# Mutating a minibinder against a salmonid C-type lectin domain-containing protein

The target was a C-type lectin domain-containing protein from Salmonidae.

Target sequence: MTMLTSLLLLSAAFALGDANSLLEEDLCPSGWTKYGSRCLMFVKTTRSWPEAERYCVSLGDQLVSVPNVVEYLGANLASVHSSEEDQFLQALVLVKTVGFPPTWIGGFYSVKDRRWFWSDGSDFDHQNWAEGRPDAGARESCVHINFGGQQLWNNALCERSLPSVCSLRLLPLRQSIH

Starting binder sequence: MMTKKQYENLKHIKRIVKIARKVGNEELLEEARETAEEVIEGNISDEELEEKVEKMEEELMDFLRRRAQ

Computed backbone of the complex, before any changes:
């Protein structure tokens, strides 16, 4: 192996290391926790579901204007698409509160359409309801985690004041300009 | 992004937290919270995570045995 070949291999290894470091460090803003192509933030201040959703959107709007190698695509109350994501959200809430308080996520029921939606527009393709839920109590219902002894999902009046989890979407790496 | 070992050990940590709160073991509760934080921040290897969870489970069992006497 020649000296030139060795220098080229060192340069490539260094560049790969730098790229990985930048991707990991720059994916989430300070105060947000990375999960896949999304960043999550627990919001301790209690709000009604609509006010919590508006707050998450406002945070995303502020971040979208920041020049960055990785683009932020906006934020909503968190959607949940797997049992692993459910577990991660519970861990995040545990870390921030030392407990399992009821916490808003982005699910809501549309009476007109007679189905559940995520406020971020993603498919409602995962469910983790507590026993006996969702029930027919309220005309309009919103979803929170950490209900009951098993910390599963509940549908509650959207006017209840709860803490929440915001989710910030990132531009997929394939669509990043570089 | 979550490894199988992370998923399983977070379930163990949740159980430890529930029991530690119920029996009032604040030191173990904080240890479990800190370990969960290391997991969600990606600051712990799967091997170290398993070792910490095992130690916490042993500490909890020892605590419960002493109270049963």
């Amino acid at each position: 192996m020649t000296m030139l070949t060795s220098l080229l291999l060192l340069s490539a290894a260094f560049a790969l290391g730098d790229a990985n470091s930048l991707l990991e460090e720059d994916l989430c803003p300070s105060g947000w926790t990375k999960y896949g192509s999304r960043c999550l933030m627990f919001v301790k201040t209690t709000r009604s579901w609509p006010e919590a959703e508006r707050y998450c959107v406002s945070l995303g709007d502020q971040l979208v204007s920041v020049p960055n190698v990785v683009e932020y695509l906006g934020a909503n109350l968190a959607s949940v698409h797997s049992s692993e994501e459910d577990q991660f959200l519970q861990a995040l809430v545990l870390v921030k509160t030392v407990g399992f308080p009821p916490t808003w996520i982005g699910g809501f029921y549309s009476v007109k359409d007679r189905r559940w939606f995520w406020s971020d527009g993603s498919d409602f393709d995962h469910q983790n309801w507590a026993e006996g839920r969702p029930d027919a109590g309220a005309r309009e219902s919103c979803v929170h985690i950490n209900f009951g002894g098993q910390q599963l999902w509940n549908n509650a009046l959207c006017e209840r004041s709860l803490p929440s989890v915001c989710s910030l979407r990132l531009l997929p790496l394939r669509q990043s300009i570089h | 992004m979550m490894t199988k070992k992370q998923y399983e050990n977070l379930k163990h940590i949740k159980r430890i937290v529930k029991i530690a709160r119920k029996v009032g073991n604040e030191e173990l509760l904080e240890e479990a919270r800190e370990t969960a934080e290391e997991v969600i921040e990606g600051n712990i290897s799967d091997e170290e995570l398993e070792e910490k969870v095992e130690k916490m489970e042993e500490e909890l069992m020892d605590f419960l045995r002493r109270r049963a006497q």

All structures and outcomes described here were computed, and none was measured in an experiment.

## p.Met2Leu and p.Lys14Ser

In the starting binder, loop residue Met2 lay against target Glu84 and Phe88. Lys14, on binder helix 1, hydrogen-bonded to target Gln87 and Gln90 and rested on Phe100. With leucine and serine in their places, the variant was predicted to bind much more weakly and was dropped. It had no reliable modelled position on the target. Serine is probably too short to reach the lysine's partners, although the two mutations were not separated.

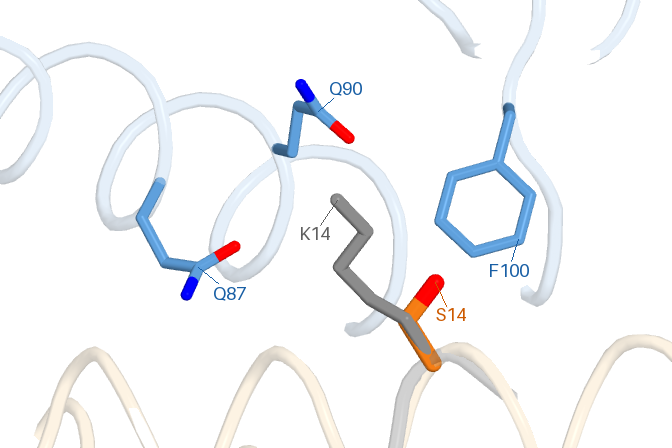
p.Lys14Ser overlaid on the earlier pose, with the old side chain gray, the new one orange, and target Gln87, Gln90 and Phe100 blue. In every panel, a dashed line is a polar contact in that particular model; the text follows the consensus of the predictions, so the two can differ.

## p.Ala36Val and p.Glu37Asp

On binder helix 2, Ala36 grazed target Leu94 and Val95, and Glu37 leaned on that same valine. Enlarging the first and shortening the second was expected to reduce affinity sharply, so the starting sequence remained the working design. No dependable complex emerged to show why. Aspartate keeps the charge of glutamate but has one methylene fewer, which may have cost contact with target Val95.

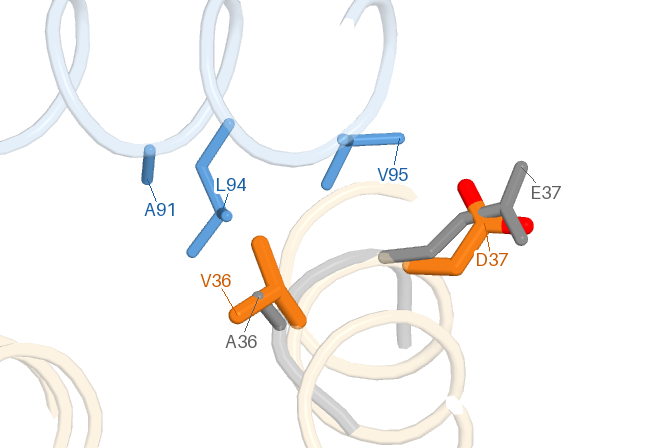
p.Ala36Val and p.Glu37Asp overlaid on the earlier pose, beside target Ala91, Leu94 and Val95.

## p.Met1Leu, p.Lys14Leu and p.Glu37Val

Branched hydrophobic residues replaced binder Met1, which touched target Gly36, along with the hydrogen-bonding Lys14 and with Glu37, the neighbor of target Val95. Predicted binding was far weaker, and the variant was discarded. Its placement was uncertain. Leucine cannot make the side-chain hydrogen bonds of lysine, one plausible cause among the three mutations.

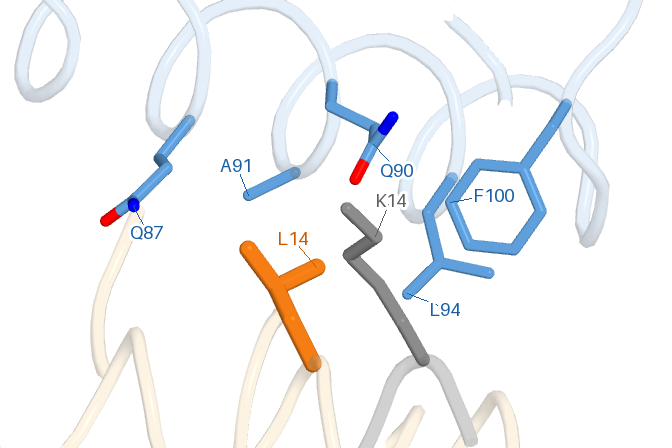
p.Lys14Leu among target Gln87, Gln90, Ala91, Leu94 and Phe100.

## p.Tyr7Met

Tyr7, on binder helix 1, contacted target Ser83, Glu84 and Gln87, with a backbone hydrogen bond to the last. The methionine variant was predicted to bind more tightly and became the working design. Met7 still lay against target Glu84 and Gln87 but gained no partner, so the contacts alone did not explain the improvement. A flexible side chain may fit this helical surface more easily than a rigid ring.

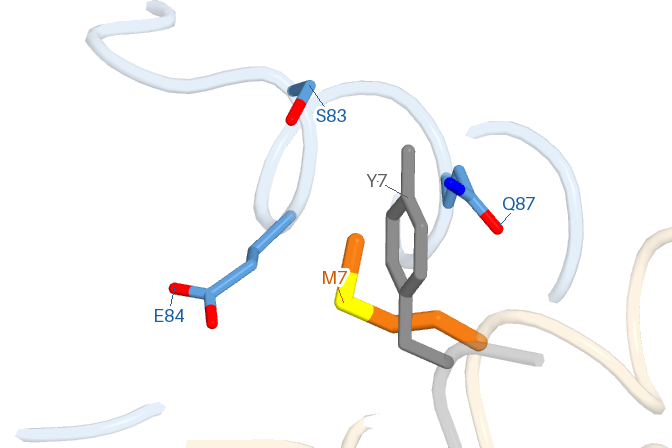
p.Tyr7Met beside target Ser83, Glu84 and Gln87.

## p.Asn43Arg

Asn43 sat in a binder loop and had no persistent contact with the target. Arginine there left the expected affinity essentially unchanged and was not kept. It found no lasting partner either, suggesting that the added length and charge lay outside the interface.

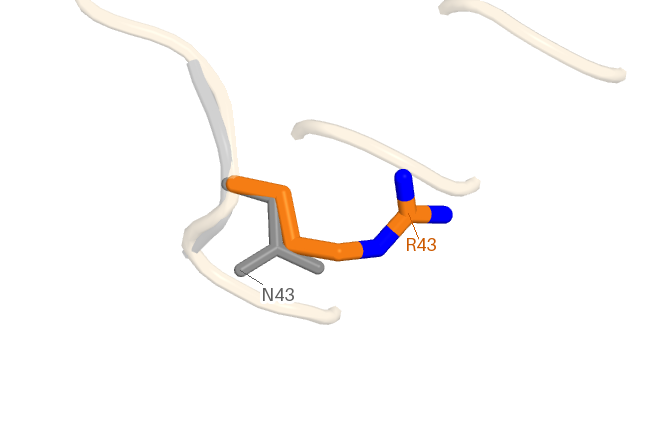
p.Asn43Arg, with no target residue near enough to be drawn.

## p.Lys14Val, p.Arg21Phe and p.Glu37Met

Binder Lys14 now hydrogen-bonded to target Gln90, Gln151 and the backbone of Gln150, while still resting on Phe100. Binder Arg21, further along helix 1, bonded to the backbone of target Val98, and binder Glu37 touched target Val95. Making all three hydrophobic was expected to reduce affinity greatly, and the working design stood. The variant could not be placed with confidence. Neither valine nor phenylalanine has a side-chain donor, so polar target groups may have been left without partners.

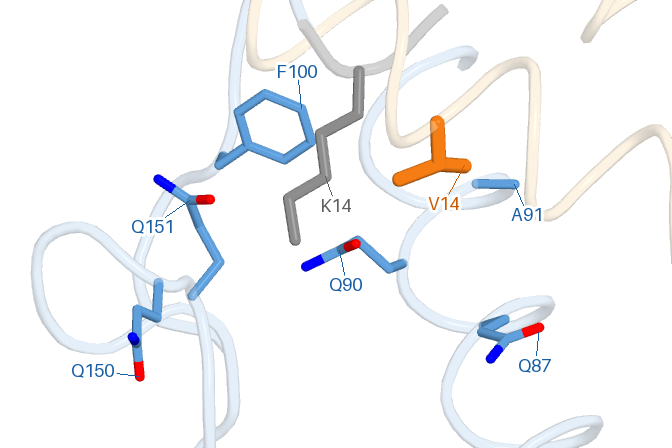
p.Lys14Val with target Gln87, Gln90, Ala91, Phe100, Gln150 and Gln151.

## p.Met2Phe, p.Lys11Phe and p.Ile40Met

Binder Met2 contacted target Glu84, Gln87 and Phe88, and Lys11 on binder helix 1 also met Gln87. Ile40, on binder helix 2, sat against target Phe88, Leu92 and Val95. This variant was predicted to bind much more weakly and was set aside. With no trustworthy complex, the cause stayed open. The new rings may have crowded the interface, or methionine may have fitted less well than the branched isoleucine.

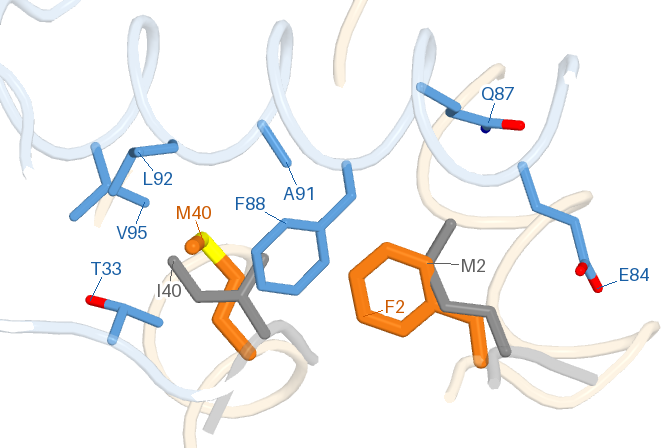
p.Ile40Met and p.Met2Phe with target residues including Glu84, Gln87, Phe88, Leu92 and Val95.

## p.Ile40Glu

A single mutation placed a carboxylate where binder Ile40 met target Phe88, Leu92 and Val95. A large loss of affinity was predicted, and isoleucine stayed. The binder adopted a different pose, in which Glu40 had no stable target contact. The likely reason is that this hydrophobic patch offers nothing to repay the cost of stripping water from a charge.

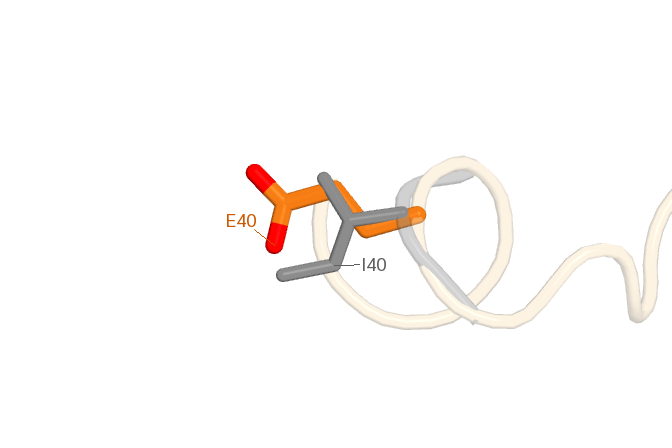
p.Ile40Glu, with the old binder overlaid on the new pose and no target residue near enough to be drawn.

## p.Lys14Tyr, p.Ala36Trp and p.Ile40Val

Aromatic residues replaced binder Lys14, among the target's glutamines, and binder Ala36, at the edge of target Leu94 and Val95. Binder Ile40, on the hydrophobic patch, lost a carbon. Together these mutations were expected to reduce affinity severely, and none was retained. No convincing pose was found. Lost hydrogen bonds, an oversized tryptophan and looser packing could each have contributed.

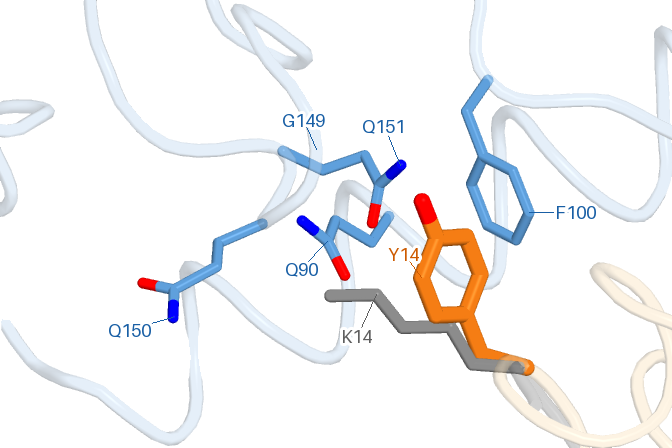
p.Lys14Tyr overlaid on the earlier pose, near target Gln90, Phe100, Gly149, Gln150 and Gln151.

## p.Leu10Ile and p.Lys11Tyr

On binder helix 1, Leu10 touched target Ala91 and Lys11 touched target Gln87. The variant was predicted to bind more weakly and was not adopted. Ile10 kept its predecessor's contact, but Tyr11 only brushed the glutamine. Binder Met7 gained contact with target Ser83, while binder Met2 lost target Glu84 and binder Lys14 lost its hydrogen bond to target Gln90. These scattered changes suggest a small shift of the helix.

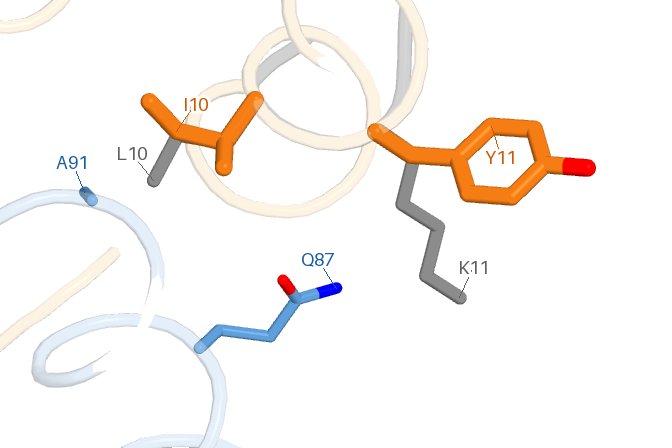
p.Leu10Ile and p.Lys11Tyr opposite target Gln87 and Ala91.

## p.Met7Asn and p.Arg21Gln

Amides replaced binder Met7, which lay on target Glu84 and Gln87, and binder Arg21, which bonded to the backbone of target Val98. Much weaker binding was predicted, leaving the working design unchanged. Gln21 preserved the hydrogen bond, and binder Arg33 added one to the backbone of target Val95. However, Asn7 touched only target Glu84, and binder Met2 also lost target Gln87. Poorer packing around that glutamine may have outweighed the added bond.

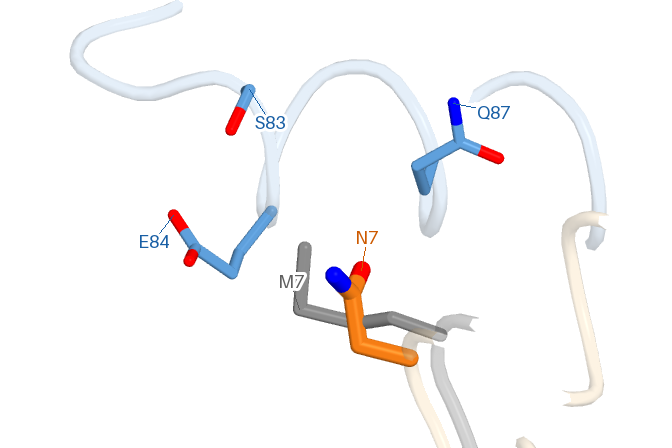
p.Met7Asn beside target Ser83, Glu84 and Gln87.

## p.Arg21His and p.Ala36Val

Binder Arg21 hydrogen-bonded to the backbone of target Val98, whereas binder Ala36 scarcely reached target Leu94 and Val95. Histidine and valine at these positions were expected to enhance affinity, and both entered the working design. His21 kept the hydrogen bond, and Val36 settled against target Ala91, Leu94 and Val95. Binder Met2 and Val17 lost contact with target Glu84 and Leu94, respectively.

Fuller hydrophobic packing by valine is a plausible explanation, though histidine may have contributed too. The result also cast suspicion on p.Glu37Asp, the earlier companion of p.Ala36Val, although the surrounding sequence had since changed.

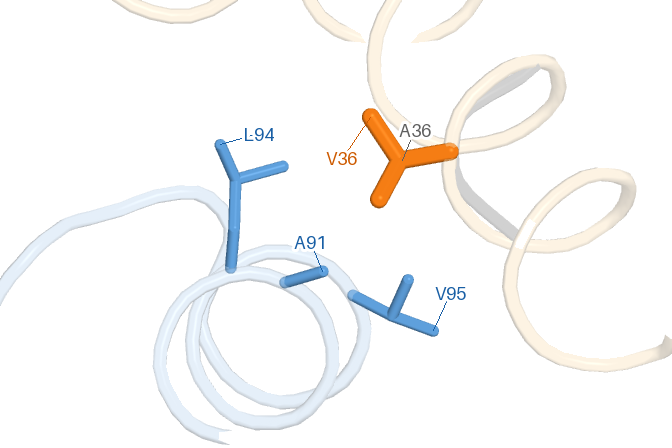
p.Ala36Val facing target Ala91, Leu94 and Val95.

## p.Lys18Tyr and p.Leu29Phe

Lys18, on binder helix 1, lay across target Phe100 and hydrogen-bonded to Gln151 and the backbone of Gly149. Leu29, on binder helix 2, touched target Val98. The doubly aromatic variant was predicted to bind far more weakly and was abandoned. Its binding geometry was unresolved, but the rings may have been too bulky beside these target loops.

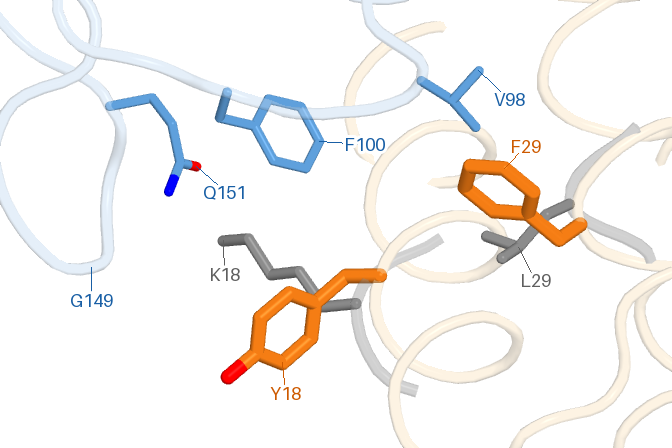
p.Lys18Tyr and p.Leu29Phe overlaid on the earlier pose, with target Val98, Phe100, Gly149 and Gln151.

## p.Met2Leu, p.Lys11Asp and p.Lys18Asn

By this stage binder Met2 touched target Gln87 and Phe88, binder Lys11 had no regular partner, and binder Lys18 engaged target Phe100, Gly149 and Gln151. Tighter binding was predicted for the variant, which became the working design.

Leu2 lay against target Glu84 and Phe88, and its backbone hydrogen-bonded to the glutamate. Asp11 skimmed target Gln87, and Asn18 kept the bond to target Gln151. Binder Lys14 exchanged its bond to target Gln90 for one to the Gln150 backbone and contact with Gln151. Binder Leu29 and Ile40 loosened from target Val98 and Ala91, respectively. Better seating of the binder's N-terminus may have helped, but no single mutation could be credited.

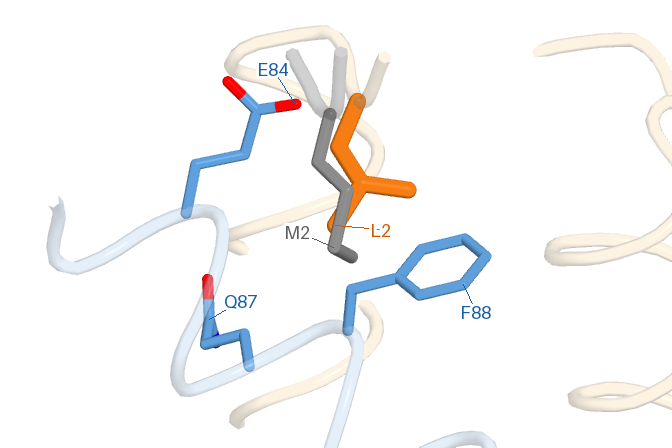
p.Met2Leu beside target Glu84, Gln87 and Phe88.

## p.Leu2Arg and p.Leu29Phe

Binder Leu2 rested on target Glu84 and Phe88, while binder Leu29 made only glancing contact with target Val98. Mutating both was expected to reduce affinity steeply, so both leucines stayed. No reliable complex was obtained. Arginine may suit the packing site poorly despite the nearby glutamate, but p.Leu29Phe had now appeared in two much poorer variants and was equally suspect.

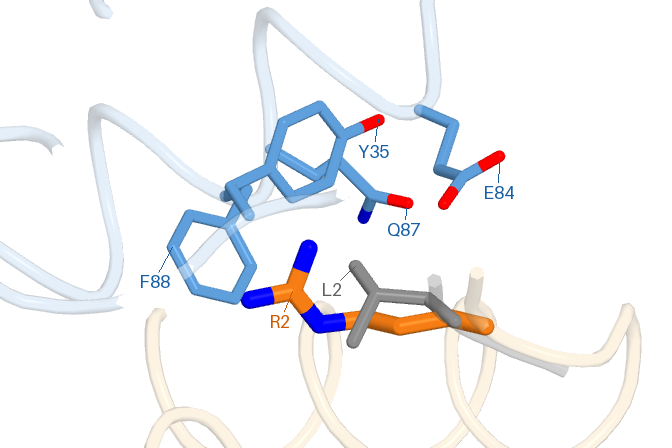
p.Leu2Arg overlaid on the earlier pose, near target Tyr35, Glu84, Gln87 and Phe88.

## p.Met1Gly, p.Glu48Ala and p.Glu58Arg

Binder Met1 touched target Tyr35, whereas Glu48 and Glu58, on binder helix 3, had no sustained target contacts. The variant was predicted to bind about as tightly as the working design and was not carried forward. Gly1 just reached target Glu84, and the other new residues remained unengaged. The terminal methionine's contact therefore seemed to matter little.

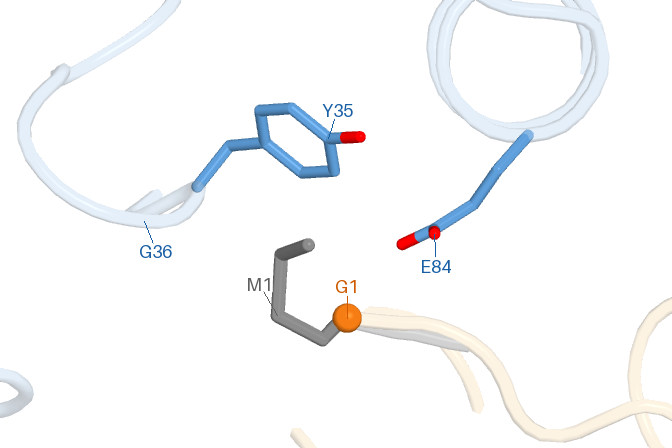
p.Met1Gly near target Tyr35, Gly36 and Glu84.

## p.Met7Tyr, p.Asn18Ala and p.Arg33Val

Binder Met7 contacted target Glu84 and Gln87, and binder Asn18 hydrogen-bonded to target Gln151. Arg33, on binder helix 2, lay along target Val95 and Val98. Expected affinity fell greatly with these mutations, and they were rejected. The pose was too uncertain to interpret. Reversing a favorable mutation, removing an amide and shortening a packing side chain may all have played a part.

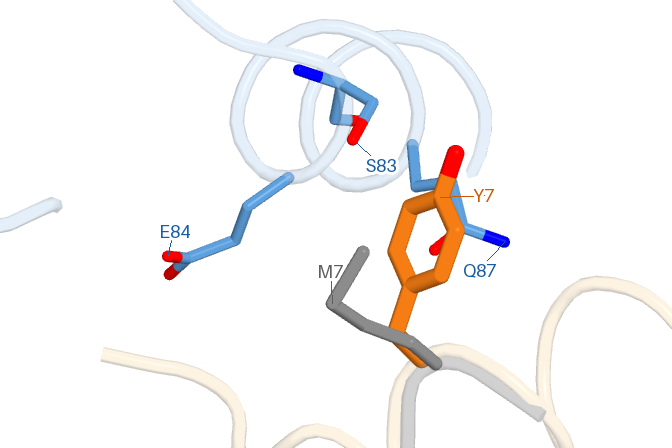
p.Met7Tyr overlaid on the earlier pose, beside target Ser83, Glu84 and Gln87.

## The final design

The best design carried p.Met2Leu, p.Tyr7Met, p.Lys11Asp, p.Lys18Asn, p.Arg21His and p.Ala36Val. It was predicted to bind much more tightly than the starting binder, through a confidently modelled interface.

Final binder sequence: MLTKKQMENLDHIKRIVNIAHKVGNEELLEEARETVEEVIEGNISDEELEEKVEKMEEELMDFLRRRAQ

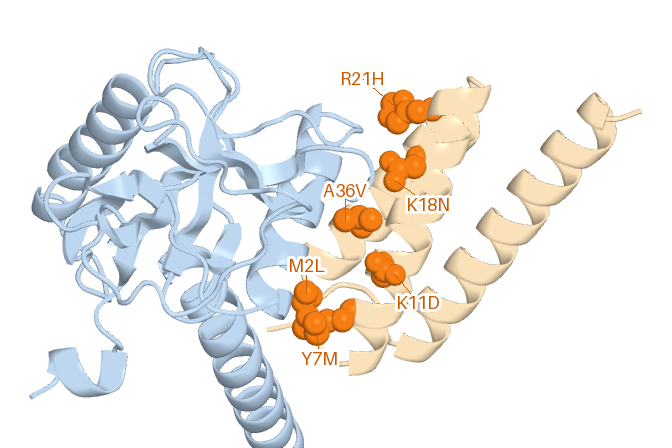
The final complex, with the target pale blue, the binder pale orange and side chains that differ from the start as orange spheres.

## What this target wants from a binder

The predictions favored branched hydrophobic residues on binder helix 2, with Val36 and Ile40 covering target Phe88, Ala91, Leu92, Leu94 and Val95. The long side chains of binder Arg33 and Glu37 flanked them at target Val95. Near target Glu84, Gln87 and Phe88, the preferred binder residues were the nonaromatic, hydrophobic Leu2 and Met7, and methionine's benefit was the only one shown in isolation.

Further along helix 1, the predictions favored hydrogen-bonding side chains: Lys14 for the target's Gln150 backbone, Asn18 for target Gln151 and His21 for the target's Val98 backbone. Binder Lys14 and Val17 also covered target Phe100.

The clearest thing to avoid was a negative charge at binder position 40. Every variant that replaced Lys14 or Glu37, or introduced phenylalanine, tyrosine or tryptophan, was also predicted to bind more weakly, although each carried several mutations. The changes tried at binder positions 1, 43, 48 and 58 made little predicted difference.